Changes to a minibinder against the glucose-specific PTS component EIIA

The target is the PTS system glucose-specific EIIA component from Chromobacteriaceae.

Target sequence: MSSITLVAPFSGSVVALANVPDPVFSGLMMGDGLGLNPTSNTLIAPCDGTITQVARTGHALTLTAANGAEVLMHIGIDTVKLNGQGFKPLVRQGQQVKKGDKLIDVDFAGIKGKVPSLTSVVVIANSDEYTLSAKATGSLSAGQSAFMTVTSR

Starting binder sequence: SEEEERRRKYDEFVEEVRKEPGLSKKDLRRKMRIFAALTFLDVPLEKLKKLLDEFEKVAEEIEKANQ

A model of the two together, with the target as the first chain:
């Protein structure tokens, strides 16, 4: 049994996954997790791991944590439709990262109003192999606040 | 095209999971989520949802065949 605690990948306010405004996430179709309404502009690594995929348009990526958890980070809702506008990936597939490393710079001010929501999510695609606990509430500081704990079963 | 390549990968994924014995619907959903997270990040969420819904029918077929 191994456990990792993810830190907040943005500053912002927590949104329960059920309240994220898209059924792909709120319906647990991509796994269990937690949402966040961001107030900072750089997505950071919530834990150590290896970047396994980066969306061509820069709005999402996946990271495999040391305990095998497949962490999907998806920025905003329908943000793929921006065709990369407002997103600058700072990492590439295969890159090893440490907790707190910068992953994607986001121009939230520039994309606000062009998509239905800026609400972002962190889901564990293989969450049924893990216990998700200690989900945060309230306002968080990127890289400092605990976000949730992911424990292998 | 990228869309054609993604569809080919999905078809290969489906073929592979049909060959694996003993998979529950829960196992199939987990495998699909991982596959989607690794292959379908570049598609609009509406299209991703349609793909996930399509696979749910495949998962129902596989589970029924195993009863």
């Amino acid at each position: 049994m191994s456990s990792i605690t993810l830190v907040a990948p943005f500053s912002g306010s927590v949104v329960a996954l059920a309240n994220v405004p898209d059924p792909v996430f709120s319906g647990l179709m991509m796994g269990d997790g937690l949402g966040l309404n961001p107030t900072s502009n750089t997505l950071i690594a919530p834990c150590d791991g290896t970047i396994t995929q980066v969306a061509r348009t820069g709005h999402a990526l996946t990271l495999t944590a040391a305990n095998g958890a497949e962490v999907l980070m998806h920025i905003g809702i329908d943000t793929v439709k921006l065709n990369g506008q407002g997103f600058k990936p700072l990492v590439r597939q295969g890159q090893q990262v440490k907790k707190g490393d910068k992953l994607i710079d986001v121009d939230f001010a520039g994309i606000k109003g062009k998509v239905p929501s800026l609400t972002s999510v962190v889901v564990i695609a293989n969450s049924d192999e893990y216990t998700l606990s200690a989900k945060a509430t309230g306002s968080l500081s990127a890289g400092q606040s605990a976000f949730m704990t992911v424990t292998s079963r | 095209s990228e869309e054609e390549e993604r569809r080919r990968k999905y078809d290969e994924f489906v073929e592979e999971v049909r060959k694996e014995p003993g998979l529950s619907k829960k196992d199939l959903r987990r495998k699909m989520r991982i596959f989607a997270a690794l292959t379908f990040l570049d598609v609009p969420l509406e299209k991703l949802k349609k793909l996930l819904d399509e696979f749910e029918k495949v998962a129902e077929e596989i589970e029924k065949a195993n009863q």

All structures and outcomes here are computed predictions, with nothing measured.

Trial 1. Per the model, Lys26Glu, Arg33Lys and Ala37Asp together send binding sharply downward from the starting design. The variant cannot be placed reliably. In the binder's second helix, Lys26 and Arg33 originally meet target Asp128, the arginine through a salt bridge, while Ala37 only grazes the target. Added negative charge near Asp128 may hurt, but the changes cannot be separated.

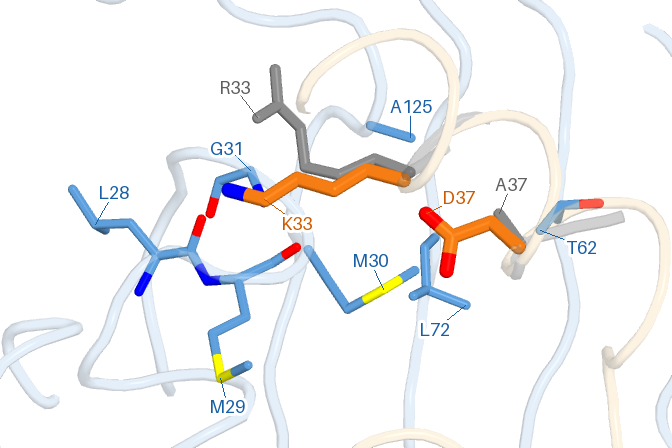
Arg33Lys and Ala37Asp, laid onto the earlier pose near target Met30 and Thr62, with old side chains gray, new ones orange and target residues blue. Only one of the repeated predictions is pictured each time, with dashes for its possible hydrogen bonds; a bond that most other predictions lack is treated as absent in the text.

Trial 2. The predicted outcome of Leu52Ala is a large loss. The leucine, in the third helix, rests against target Met29 and Met30, and without it no dependable pose emerges. Alanine is probably too small to cover these hydrophobic side chains.

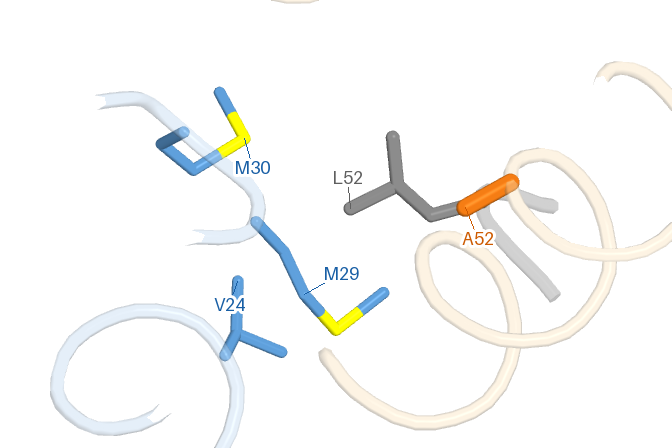
Leu52Ala with target Val24, Met29 and Met30.

Trial 3. For Ile34Val, modelled binding improves. In the second helix, isoleucine touches target Asn126, whereas valine touches both Ala125 and Asn126. Binder Leu48 also gains contact with target Val24. The smaller side chain may let the helix settle closer. This becomes the running best.

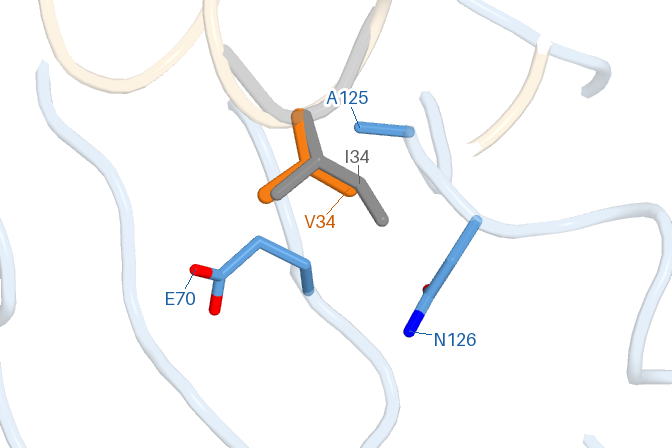
Ile34Val with target Glu70, Ala125 and Asn126.

Trial 4. With Arg30Glu, Ala36Glu and Leu41Trp, computed binding falls far below the running best. No pose is trustworthy. The changes reverse a charge that pairs with target Glu129, put an acid where alanine meets target Met30, and enlarge a loop residue lying against target Gln53, Ala55 and Ala60. Any of them could be responsible.

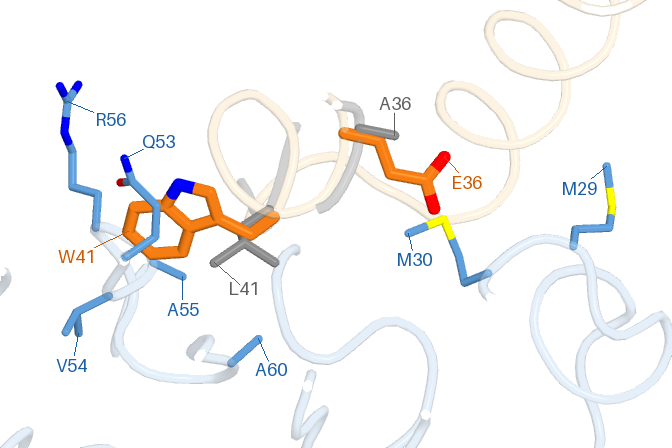
Leu41Trp and Ala36Glu, laid onto the earlier pose near target Met30, Gln53 and Ala55.

Trial 5. Leu48Ala brings a large loss in predicted target engagement. The third-helix leucine touches target Val24 and Met30, while alanine makes no lasting contact. The distant salt bridge from binder Glu2 to target Arg56 also disappears, suggesting that the leucine helps hold the binder's shape or seating.

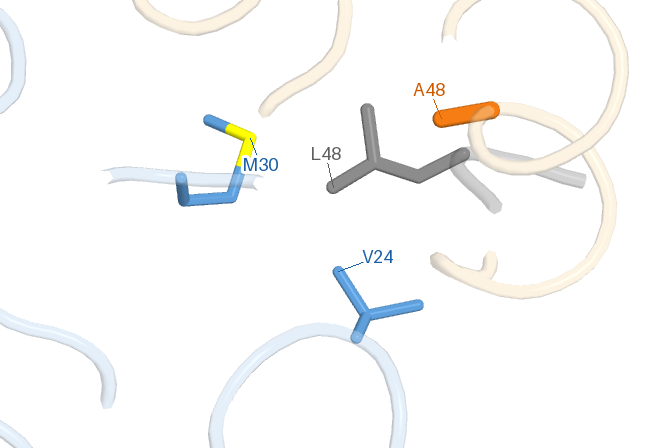
Leu48Ala with target Val24 and Met30.

Trial 6. For Lys26His, Arg33Asn and Leu41Phe, expected binding worsens. His26 only brushes target Asp128, and Asn33 lacks arginine's salt bridge to Asp128 and hydrogen bond to the target's Ala125 backbone. Phe41 reaches further, to target Val54 and Leu72, but loses leucine's backbone hydrogen bond to target His59. The wider contact apparently does not offset these losses.

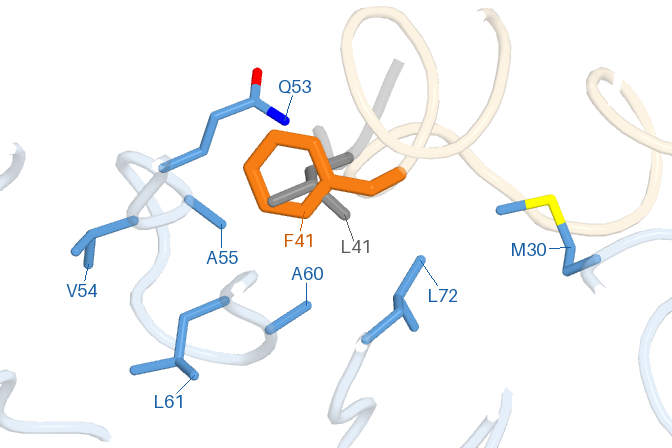
Leu41Phe with target Gln53, Val54, Ala55 and Leu72.

Trial 7. Per the model, Lys49Asn moves binding steeply downward. The third-helix lysine lies along target Pro23, Val24 and Met29, whereas asparagine only skims Met29. Lysine's long hydrocarbon stem probably supplies nonpolar contact that a short polar side chain cannot.

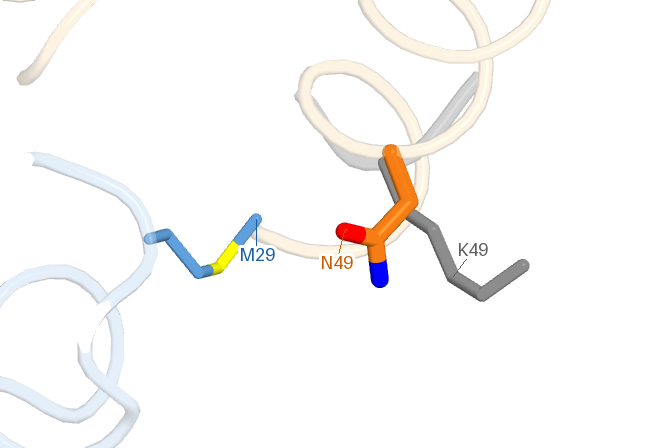
Lys49Asn near target Met29, with the old binder laid onto the new pose.

Trial 8. The computed outcome of Glu2Lys is a large loss. The first-helix glutamate forms a salt bridge with target Arg56, and lysine finds no stable partner. The binder shifts, taking its Lys26 off target Asp128 and its Arg30 off target Glu129. Repulsion from Arg56 is a plausible cause.

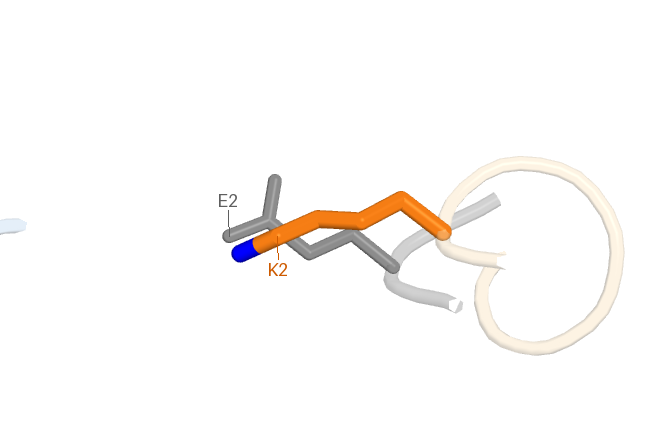
Glu2Lys, with the old binder laid onto the new pose and no target residue close enough to draw.

Trial 9. For Arg33His, Leu41Met and Leu48Ala, predicted binding worsens greatly. The complex has no reliable arrangement. Histidine is poorly suited to replace arginine's bridge to target Asp128, and Leu48Ala is already costly alone, so little can be concluded about methionine in the loop.

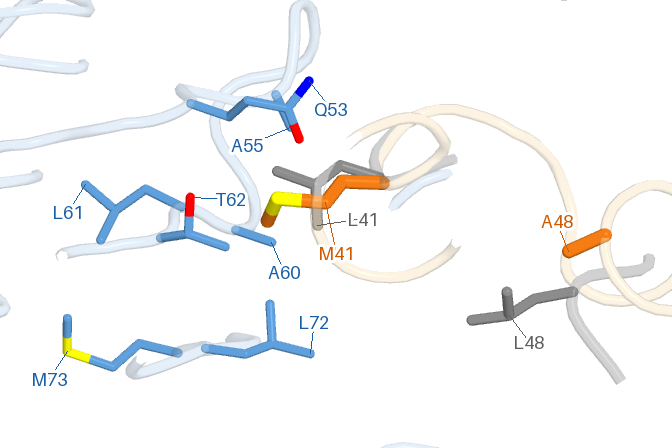
Leu41Met and Leu48Ala, with target Gln53, Ala55, Ala60 and Leu72.

Trial 10. With Leu38His, Thr39Val and Leu52Phe, modelled binding rises above the running best. His38, late in the second helix, keeps leucine's contact with target Gln53 and adds a hydrogen bond to target Glu70. Phe52 still covers target Met29 and Met30, while position 39 has no persistent contact before or after. Binder Arg30 gains a salt bridge to target Asp128. The new polar contacts may help, though no change is isolated. All three are carried forward.

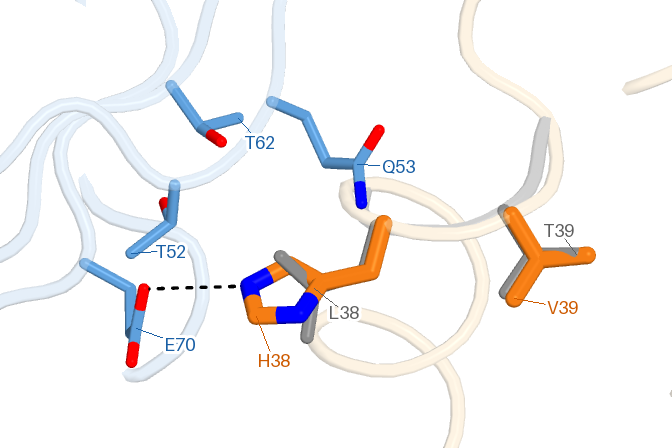
Leu38His and Thr39Val with target Thr52, Gln53, Thr62 and Glu70.

Trial 11. Ala36Ser, Leu41Val and Leu45Asn produce a large predicted loss. Ser36 loosens from target Met30, and Val41 no longer reaches target Leu61. In the third helix, Asn45 hydrogen-bonds to target Asp22 but gives up leucine's contacts with target Phe25 and Ile77. The combined loss of hydrophobic contact likely outweighs the new bond.

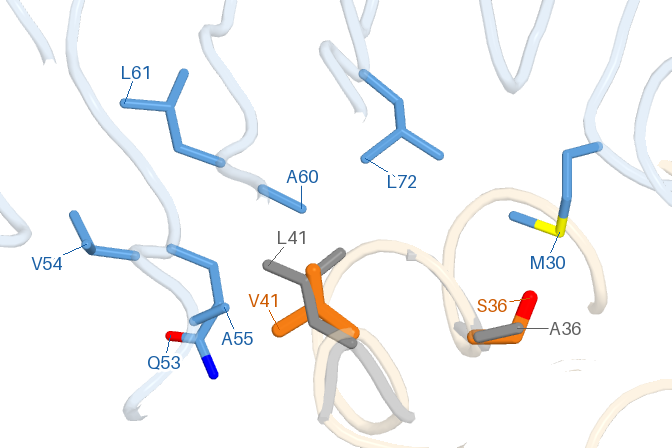
Leu41Val and Ala36Ser with target Met30, Ala55 and Leu61.

Trial 12. For Glu16Arg, computed binding holds. Neither side chain at this first-helix position engages the target consistently, which probably explains why reversing the charge is tolerated. The change is not kept.

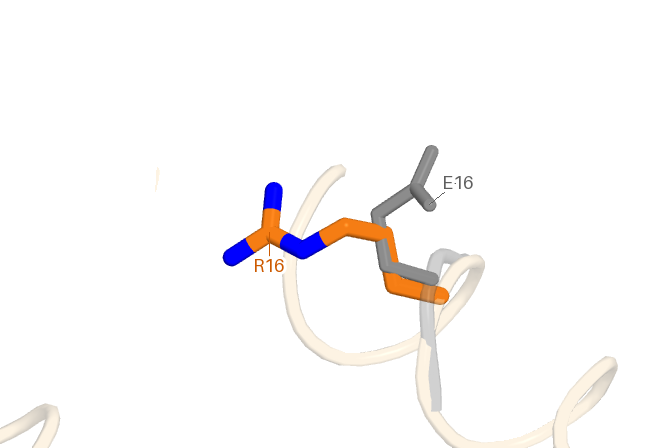
Glu16Arg, with no target residue close enough to draw.

Trial 13. Per the model, Arg33Phe drops binding far below the running best. Phenylalanine keeps contact with target Met29, Met30 and Ala125, but cannot form arginine's hydrogen bond to the Ala125 backbone or salt bridge to target Asp128. Binder Arg30 loses its Asp128 bridge too. Bulk alone seems insufficient here.

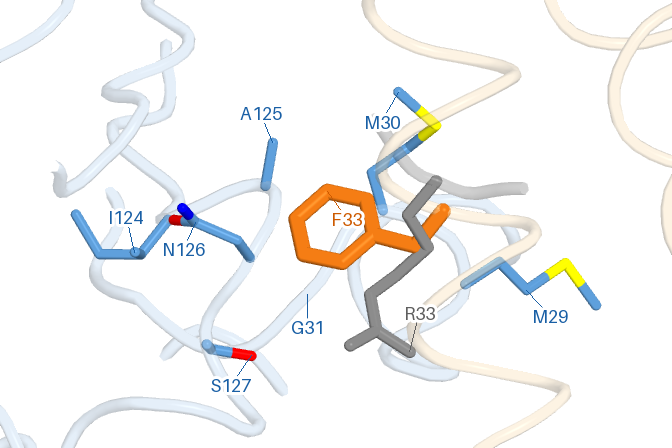
Arg33Phe with target Met29, Met30, Gly31 and Ala125.

Trial 14. The predicted outcome of Lys9Glu, Tyr10Phe and Ala36Val is an improvement. The two first-helix positions make no sustained target contact before or after, and Val36, like alanine, meets target Met30. Binder Leu41 gains contact with target Leu72, while binder Leu48 leaves target Met30. Valine may suit the methionine better, but the contacts do not clearly explain the gain. All three join the running best.

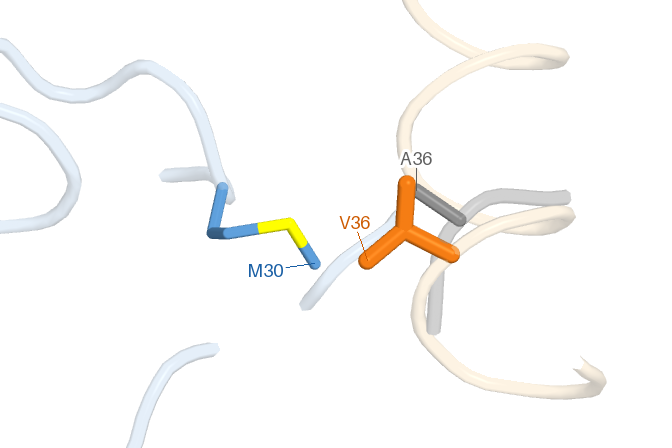
Ala36Val with target Met30.

Trial 15. For Asp42Tyr, expected binding stays about level. The loop aspartate hydrogen-bonds to target Arg56 and Thr57, whereas tyrosine simply leans against Arg56. Those bonds appear dispensable, or the ring compensates for them. Asp42 stays.

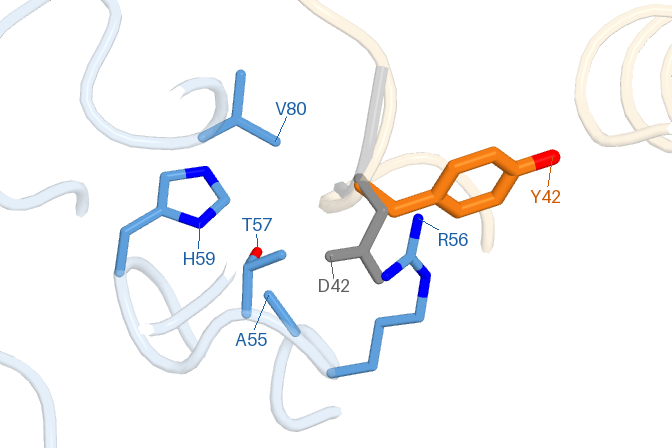
Asp42Tyr with target Ala55, Arg56 and Thr57.

Trial 16. With Glu2Asp, His38Arg and Glu46Lys, modelled binding moves neither up nor down appreciably. Asp2 loses the salt bridge to target Arg56, while Arg38 turns the hydrogen bond with target Glu70 into a salt bridge. Position 46, in the third helix, gives up a faint contact with target Lys81. Gains and losses may cancel, and none of the changes is kept.

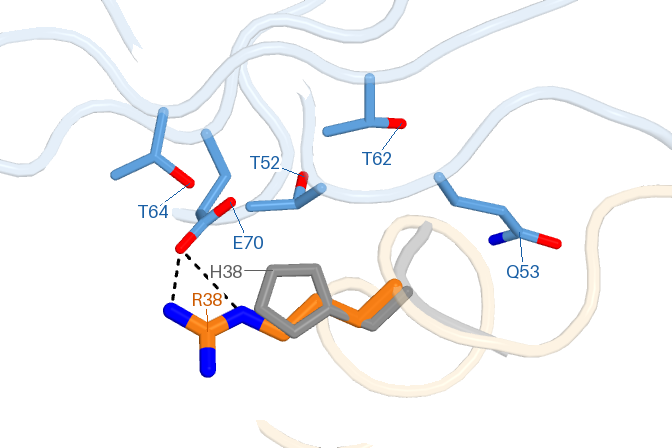
His38Arg with target Thr52, Gln53 and Glu70.

Trial 17. Lys49Arg leaves predicted engagement essentially unchanged. Arginine lies against target Pro23 and Met29 just as lysine does, consistent with a need for a long side chain. Lys49 stays.

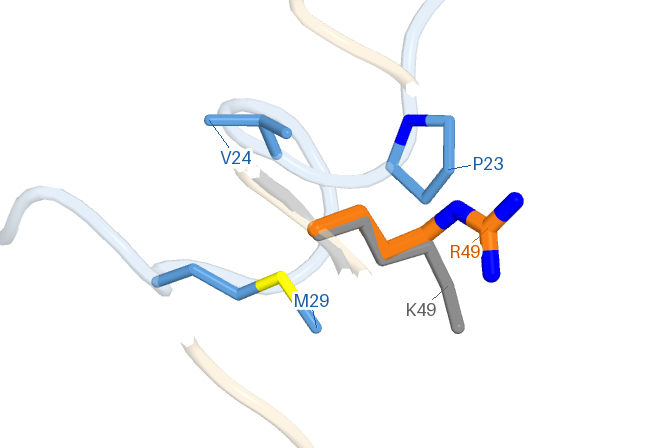
Lys49Arg with target Pro23, Val24 and Met29.

The best design overall comes from trial 14 and carries Lys9Glu, Tyr10Phe, Ile34Val, Ala36Val, Leu38His, Thr39Val and Leu52Phe. It is predicted to bind far better than the start, with a confidently modelled interface.

Final binder sequence: SEEEERRREFDEFVEEVRKEPGLSKKDLRRKMRVFVAHVFLDVPLEKLKKLFDEFEKVAEEIEKANQ

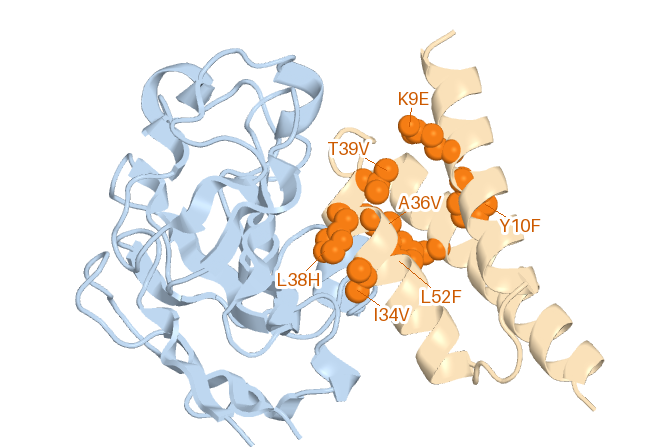
The whole final complex, with the target pale blue, the binder pale orange and side chains that differ from the start as orange spheres.

The predictions favor hydrophobic cover for target Met29 and Met30, with leucine or phenylalanine at binder position 52 and a small nonpolar residue at 36. They favor long lysine or arginine at 49, valine over isoleucine at 34, and leucine at 48, whose role may be structural because its target contacts fade in the best design. Binder Leu41, near target Ala55 and Ala60, and Leu45, near target Val24 and Phe25, also carry the interface, though neither is changed alone.

Among polar contacts, the predictions favor binder Arg33 for target Asp128 and the Ala125 backbone. The best design also pairs binder Arg30 with target Asp128 and Glu129, and binder His38 with target Glu70. An acid suits position 2, near target Arg56, while positions 16 and 42 tolerate the changes tried. The predictions argue against shortening binder residues 48, 49 or 52, stripping position 33 of its polar contacts, or placing a positive charge at position 2.